# Designing a minibinder against a lysophospholipase L1-like esterase

The target is a lysophospholipase L1-like esterase from Eubacteriales, and the sequence used here may be a single domain of it.

Target sequence: MRYIPWSELRAWVKTHGRCWEQPEMLHFNWSCCGVSLRVRATLVVADFCAACGDEWDGIPDQPGVRKRQNWPWAAVFRAGEETPDRRFQITETQHSQLLFAAQQTDAQTLHVVKLTENAKTRLALRGIWLEGELEQLPEEPPKKRIELVGDSITCGFGNLTDMRDRFFYDADEDAWQAHGPLAARKLGMDWRMISISGICLARRGSLPMDYAMEDLYRYTDYPGQTAEGLQPQLWDFAAAPADYVVINLGTNDSTAAAFEGVPSPTSESFEQDYLRFLGMVRACNGPRTHIICALGSMDHYFFDSICRAVKKHCEETGDFNVSCLKYLRMSPADGFGACGHPSAATHRKMAEELCQHIARLEAGSSC

The site lies mostly on β-strands, with neighbouring loops contributing, and offers a mixture of aliphatic, aromatic, polar and charged side chains. Facing it is a helical minibinder of 78 residues.

Starting binder sequence: QLDIIERIYNDDDLDDEEREEALKHVGLAIVNDGGDEEVLAQLKAAFKKVEEAIENGDDNVDELNKDVYDILADFLQQ

Computed backbone of the complex, before any changes:
Amino acid sequence: MRYIPWSELRAWVKTHGRCWEQPEMLHFNWSCCGVSLRVRATLVVADFCAACGDEWDGIPDQPGVRKRQNWPWAAVFRAGEETPDRRFQITETQHSQLLFAAQQTDAQTLHVVKLTENAKTRLALRGIWLEGELEQLPEEPPKKRIELVGDSITCGFGNLTDMRDRFFYDADEDAWQAHGPLAARKLGMDWRMISISGICLARRGSLPMDYAMEDLYRYTDYPGQTAEGLQPQLWDFAAAPADYVVINLGTNDSTAAAFEGVPSPTSESFEQDYLRFLGMVRACNGPRTHIICALGSMDHYFFDSICRAVKKHCEETGDFNVSCLKYLRMSPADGFGACGHPSAATHRKMAEELCQHIARLEAGSSC
Amino acid sequence: QLDIIERIYNDDDLDDEEREEALKHVGLAIVNDGGDEEVLAQLKAAFKKVEEAIENGDDNVDELNKDVYDILADFLQQ
């Protein structure tokens, strides 16, 4: 049994998503961030470092409801499996986690994945305890990559429950089973996610948050690095190019517009805000990335504004490598997740819609 | 798993602090995976005593590490 610190471990692993390093640890705070490692071992124990947040233990306005600590949820998968070997919650700042145990030293590839959101919780890997040996990861054919940009719907908020009236806990969220990651796995593509529950495209005075998605998109991990007292670093888009960027934003902006009434400053500015953000996404990714401007499945209030912004972008810049995707509205027949969010069944249907949209784009480009 | 814990406990090349660290990380991970909250609490309390003894320079660290080993061995033999 030996300890392998991150400074040594980093040469053996592949990281996924917008991770960042210190000499002593890997930070992986975005949904579906993580690492892959290959072992020939009888025991693998992860040495995690974490920071908790809080969550309501019930409906906030009811008597006796209090906050409790909210710790990260993660999972470990064997390569090629859709069901995790372990789905677990971190319980403290320094958390030791069993990733793998076996009686014999057959080679295994393990995927460690954060299931819950950035900003609410933080997670880092300091090293592993190993009874056995590390092996080099096998070379894989290049995969196309999807970047998923969104809010609670993209995160998979409440997708592990089928009860609309149940209040949300992070235990009810599984980003691995959200529609974007489901679609990427079905298409045989890699993915990364930049998503936070409740986030608007741009800052809204009627629905205040510390940031909007336009504030975060260019950075590796603005919430995580600023929480550590560090200067946030720009993400190196060229080092990990995306073939597709899927934007699903506007649902929380529509909530802000509803709070404003008529006239609504958000309703008046949204088309221009979207045009500005679309220009940012294009500039970050370069001309070859296809940008899918999506909305759904909770509401479509701003979808026409999105389409007008896309049309204006195409006309003003000559960039036609952009499309719109309106997700079908969730059906009561599929049930509801927490707080009226998409259920597991709805996420699977949304994943199929995204797969079909990408298939149509690829069929057109092969002509 | 008991074999791994037994090897850590009996390794004469480890000092008291190195032994406690290895037993803590591996032992907590194993017990937590088994889902026994009572044993987990007992184990955490035992590790706290070892850590205090190391910090204070006490001469009973070996006895306290044996208490940790006994908790783990009993859990793994159930």

Each design mutates the best binder so far, called the reference, and is compared with it. All structures and binding changes here are computed predictions, not laboratory measurements.

## Ala29Asp

Should Ala29Asp be avoided? Yes, predicted binding drops sharply. In the reference, Ala29 on the binder's second helix nestles against the target's Val45, Ser96, Gln97 and Leu98. With aspartate there, the binder can no longer be placed reliably. The likely reason is that a snug, partly hydrophobic spot suits a methyl group, whereas a carboxylate needs more room and must shed water without gaining a positive partner. Ala29 stays.

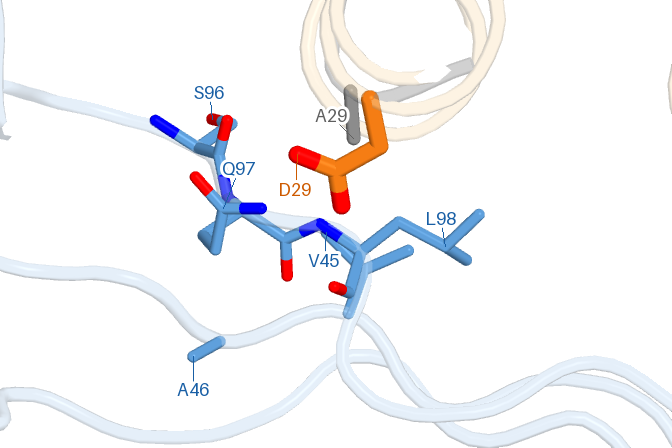
Ala29Asp is laid onto the reference's pose near target Val45, Ser96, Gln97 and Leu98, with the old side chain gray, the new one orange and target residues blue. The close-ups each come from a single predicted structure, whose polar contacts are dashed; the text follows the consensus of the predictions, so the two can differ.

## Glu20Lys and His25Arg

Are Glu20Lys and His25Arg together likely to harm binding? No, they are predicted to benefit it. Both lie on helix 2, where position 20 makes no lasting target contact before or after. Binder His25 hydrogen-bonds to target Ser96 and rests on Trp129. Arg25 touches both of these and also reaches target Gln94, which becomes its hydrogen-bond partner. Elsewhere, binder Ile4 gains contact with target Met1.

Arginine's long stem and polar tip plausibly suit this mixed surface, although the paired change cannot assign the credit. Both mutations enter the reference.

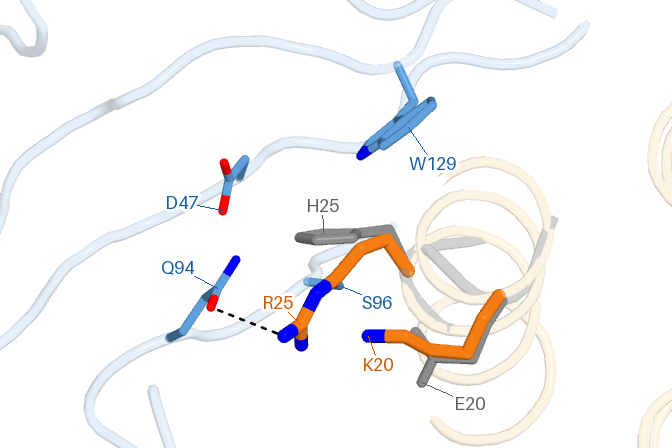
The His25Arg and Glu20Lys design is shown with target Asp47, Gln94, Ser96 and Trp129.

## Glu21Leu and Arg25Ala

Does the design with Glu21Leu and Arg25Ala outperform the reference? No, in the prediction it underperforms badly. Binder Glu21, on helix 2, lies against target Trp129, which Leu21 only grazes. Ala25 still touches Trp129 but loses target Gln94 and Ser96, and binder Val26 loses its own contact with Trp129. The helix seems to loosen its hold around the tryptophan, though either mutation could be responsible. Neither is kept.

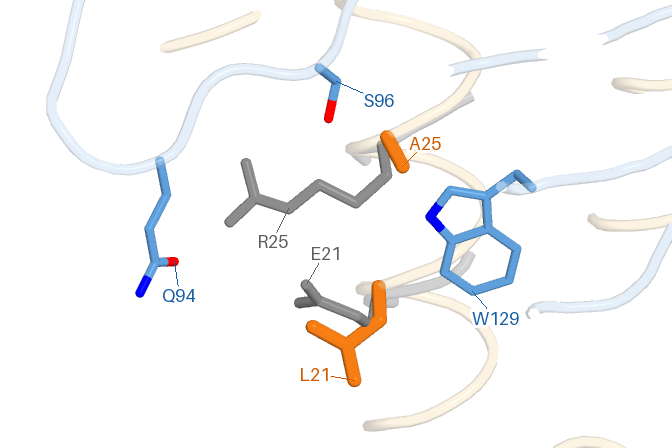
Arg25Ala and Glu21Leu appear beside target Gln94, Ser96 and Trp129.

## Ala22Glu

Does Ala22Glu raise, lower or preserve binding? It lowers predicted binding greatly. Binder Ala22, on helix 2, sits against target Trp129, and the glutamate design yields no trustworthy arrangement of the complex. Alanine probably lets the helix approach the indole ring closely, leaving little space for a longer, charged side chain. The reference keeps Ala22.

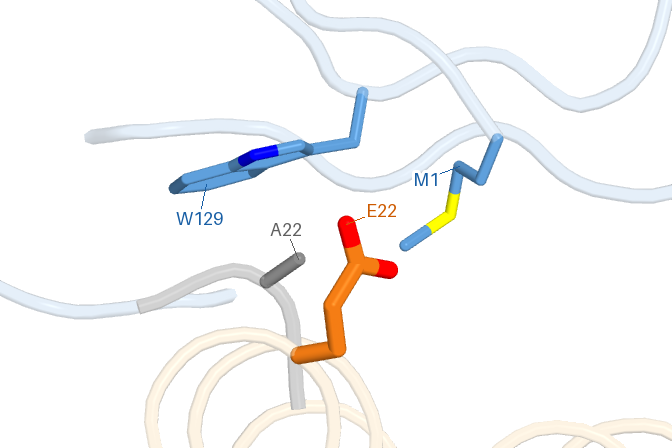
Ala22Glu is shown with target Met1 and Trp129.

## Val26Leu

Would Val26Leu help or hurt the interaction? It is expected to hurt a great deal. Binder Val26, also on helix 2, contacts target Met1 and Trp129. Leucine keeps the methionine but trades Trp129 for Leu43.

The effects spread: binder Ile4 and Ile8 both lose target Met1, and binder Arg25 loses its hydrogen bond to Gln94. Binder Asn32 gains contact with target His95 and a hydrogen bond to the Ser96 backbone, evidently too little to compensate. Even a slightly larger hydrophobic side chain appears to shift how the binder sits. Val26 stays.

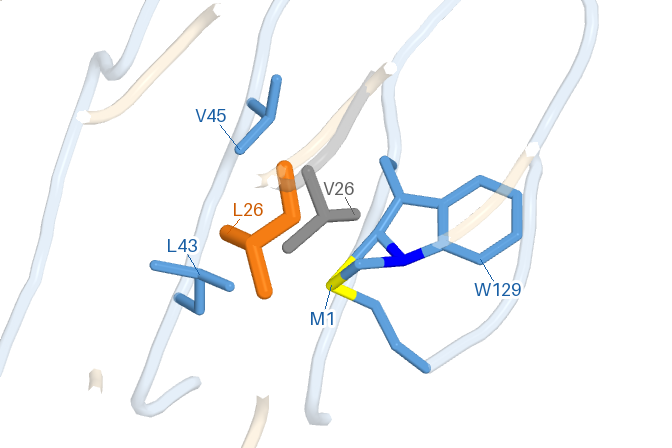
Val26Leu is drawn among target Met1, Leu43, Val45 and Trp129.

## Gln1Met

How does binding fare with Gln1Met? It is predicted to improve. Gln1, in the binder's N-terminal loop, brushes target Leu43 and Ala101. Methionine touches these just as lightly and also skims Leu98. A nonpolar side chain may suit this hydrophobic patch better than an amide, but such faint contacts do not fully explain the gain. This design becomes the reference.

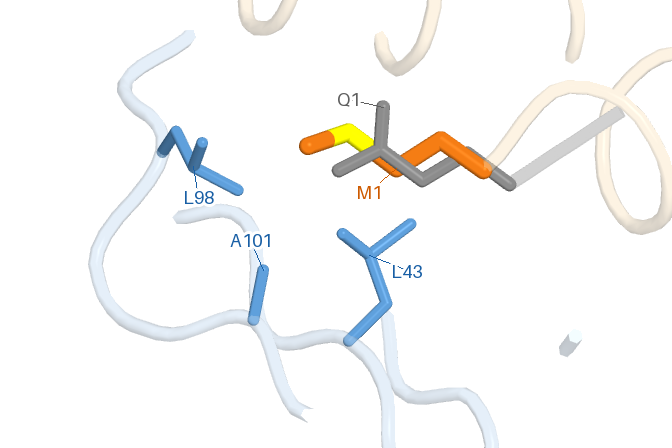
Gln1Met is shown near target Leu43, Leu98 and Ala101.

## Asp3Glu and Arg7Glu

Should the pair Asp3Glu and Arg7Glu be avoided? Not necessarily; its computed effect is about neutral. Both are on helix 1, where position 3 has no persistent target contact with either side chain. Binder Arg7 forms a salt bridge with target Glu131, and Glu7 replaces it with neighbouring negative charges.

That looks costly, so the contacts do not explain the result. Perhaps water screens the charges here. With no gain, the reference is unchanged.

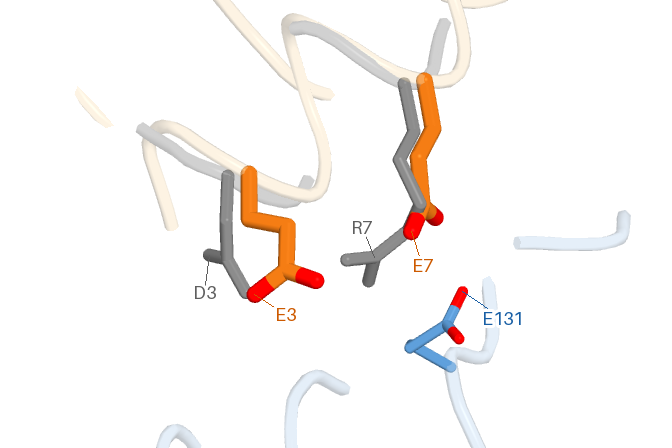
The Arg7Glu and Asp3Glu design is shown with target Glu131.

## Met1Ile and Ala22Glu

Is combining Met1Ile with Ala22Glu likely to be harmful? Yes, modelled binding is far worse. At the binder's N-terminus, isoleucine settles against target Ala101 in place of methionine's light touches. Glu22 loses the contact that alanine makes with target Trp129. Binder Glu21 also leaves Trp129, while Arg25 loses both its hydrogen bond to target Gln94 and its contact with Ser96. Binder Asn32 again picks up target His95 and the Ser96 backbone.

Because Ala22Glu is very damaging alone, it is the likelier cause, and the effect of Met1Ile remains unknown. Neither is carried forward.

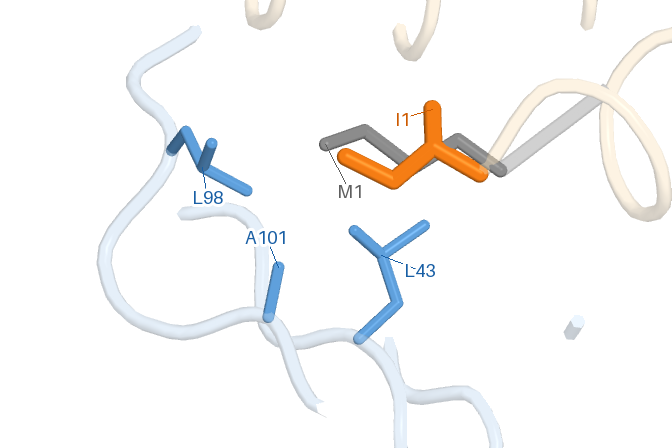
Met1Ile appears with target Leu43, Leu98 and Ala101.

## Arg7Ile and Glu21Leu

Does the design with Arg7Ile and Glu21Leu bind better than the reference? No, it is predicted to fall far short. The mutations replace the binder's salt-bridge partner for target Glu131 and a glutamate lying against target Trp129. No dependable binding pose emerges, so new contacts cannot be read.

Losing that salt bridge is tolerated in the Arg7Glu design, whereas Glu21Leu has now appeared in two much poorer designs. Suspicion therefore falls on Leu21, though it is not tested alone. Both mutations are dropped.

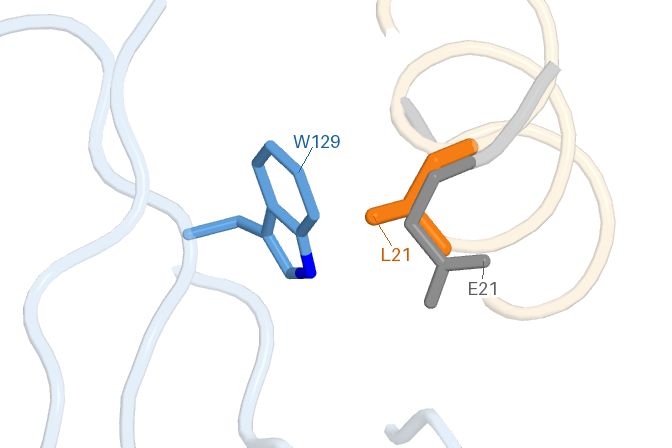
Glu21Leu is drawn beside target Trp129.

## Val26Gly

Does Val26Gly strengthen, weaken or preserve binding? It weakens predicted binding severely, leaving the binder's placement uncertain. Glycine removes the side chain that meets target Met1 and Trp129, and its flexibility also tends to destabilise helices. Either effect could contribute. Val26 is retained.

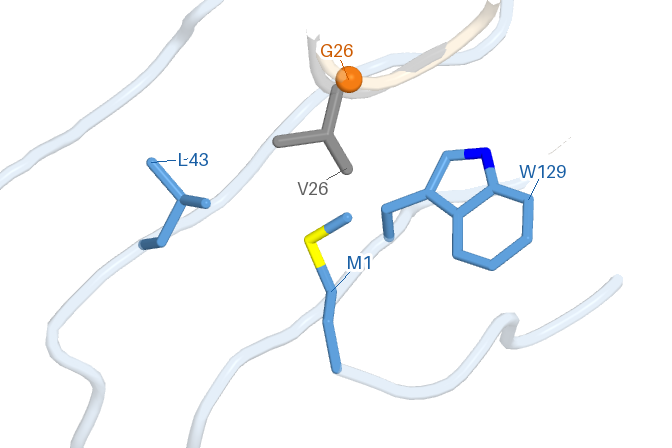
Val26Gly is shown with target Met1, Leu43 and Trp129.

## Ile30Leu

Would Ile30Leu help or hurt? Neither, really: computed binding is about the same. Ile30, on the binder's second helix, has no consistent contact with the target, while leucine reaches target Leu98. An added hydrophobic contact need not bring a gain, perhaps because binder Ala29 and Asp33 already cover part of Leu98. The reference keeps Ile30.

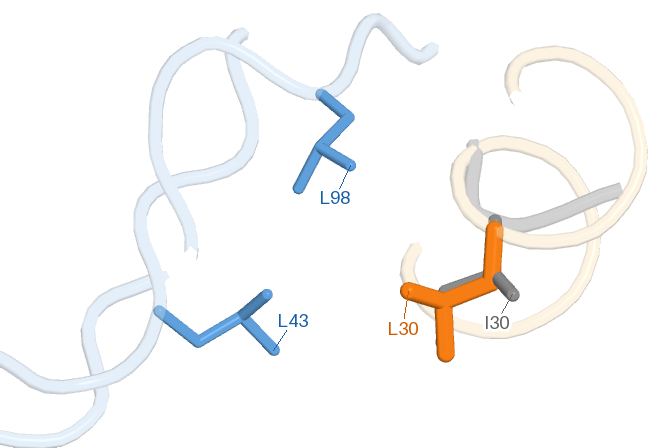
Ile30Leu appears near target Leu43 and Leu98.

## Asn32Arg

What is the binding outcome of Asn32Arg? The prediction is improved binding. Binder Asn32, on helix 2, only skims target His95 and Gln97. Arginine forms a salt bridge with target Glu92, lies against His95 and hydrogen-bonds to the backbone of Ser96.

Asparagine makes those last two contacts in some much poorer designs, but there other contacts are lost. Arginine's length probably lets it make them without disturbing the helix, while its charge complements the loop glutamate. Arg32 joins the reference.

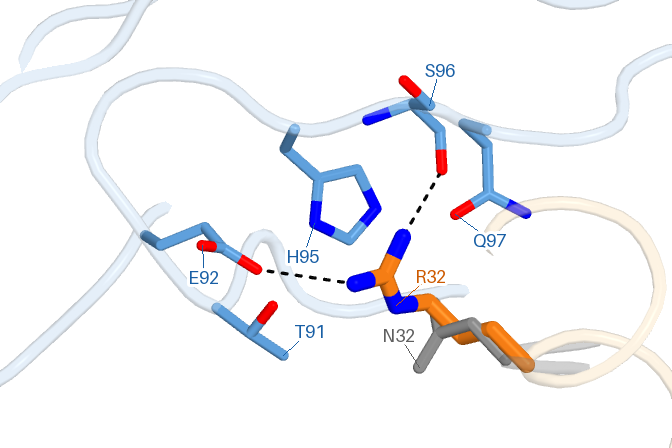
Asn32Arg is shown among target Thr91, Glu92, His95, Ser96 and Gln97.

## Arg25Val

Is Arg25Val a mutation to avoid? Yes, expected binding falls steeply. Valine still touches target Ser96 and Trp129, and its backbone hydrogen-bonds to Ser96, but arginine's packing and hydrogen bond with target Gln94 disappear. Together with the design containing Arg25Ala, this suggests that reaching Gln94 matters. Valine's modest helix propensity may add to the cost. Arg25 stays.

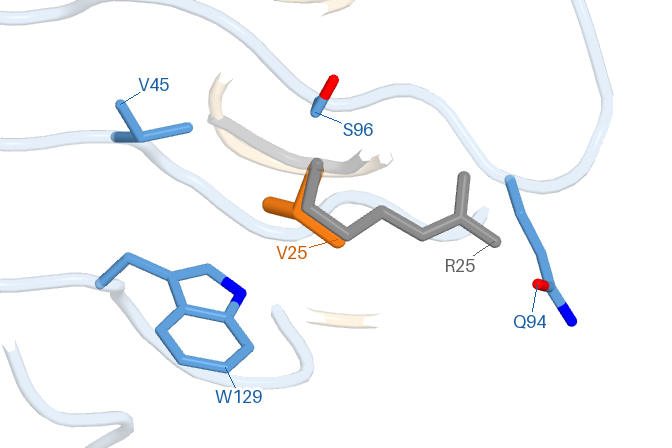
Arg25Val is drawn with target Val45, Gln94, Ser96 and Trp129.

## Val26Phe

Is Val26Phe likely to harm binding? Yes, the predicted harm is large. Valine fits against target Met1 and Trp129, whereas phenylalanine gives no convincing model of the complex. Its ring is probably too bulky. Since glycine and leucine also fare much worse, this position seems to need a particular size and shape. The reference stands.

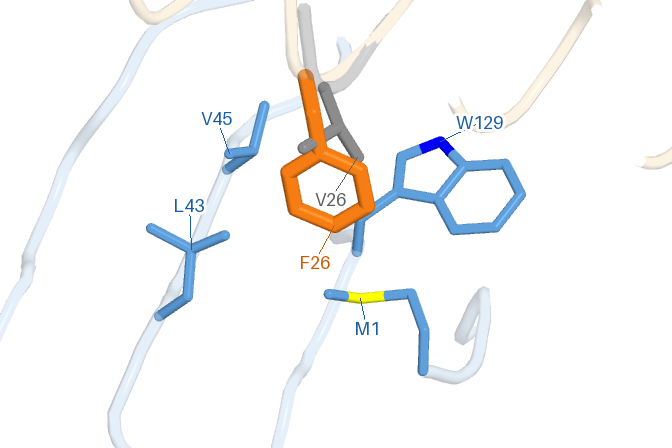
Val26Phe appears among target Met1, Leu43, Val45 and Trp129.

## The resulting binder

The best design is the one produced by Asn32Arg. It carries Gln1Met, Glu20Lys, His25Arg and Asn32Arg, has a confidently modelled interface, and is predicted to bind far better than the starting binder.

Final sequence: MLDIIERIYNDDDLDDEERKEALKRVGLAIVRDGGDEEVLAQLKAAFKKVEEAIENGDDNVDELNKDVYDILADFLQQ

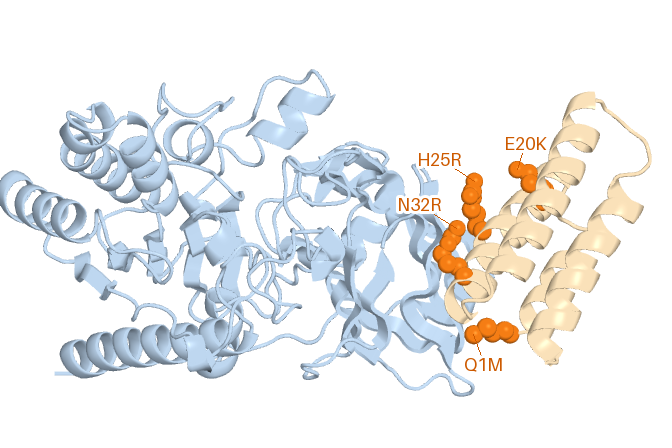
The whole final complex shows the target in pale blue, the binder in pale orange and the side chains that differ from the start as orange spheres.

## What does this target want from a binder?

The predictions favor a closely fitting helix 2 with compact nonpolar residues at its centre: Ala22 against target Trp129, Val26 against target Met1 and Trp129, and Ala29 against target Val45 and the Ser96 to Leu98 stretch. Around them, they favor long, hydrogen-bonding side chains, with Arg25 reaching target Gln94 and Arg32 reaching target Glu92 and the Ser96 backbone. Methionine is preferred to glutamine at binder position 1, where it finally rests on target Leu43.

Binder Ile4 and Ile8 add hydrophobic packing, and Asp33 and Lys44 form salt bridges with target Arg86 and Glu92 respectively, though no mutation tests their importance. Binder positions 3, 7 and 30 appear to tolerate some change.

The predictions argue against acidic residues at positions 22 and 29, against shrinking or enlarging Val26, against short nonpolar replacements for Arg25 and, less certainly, against leucine at position 21.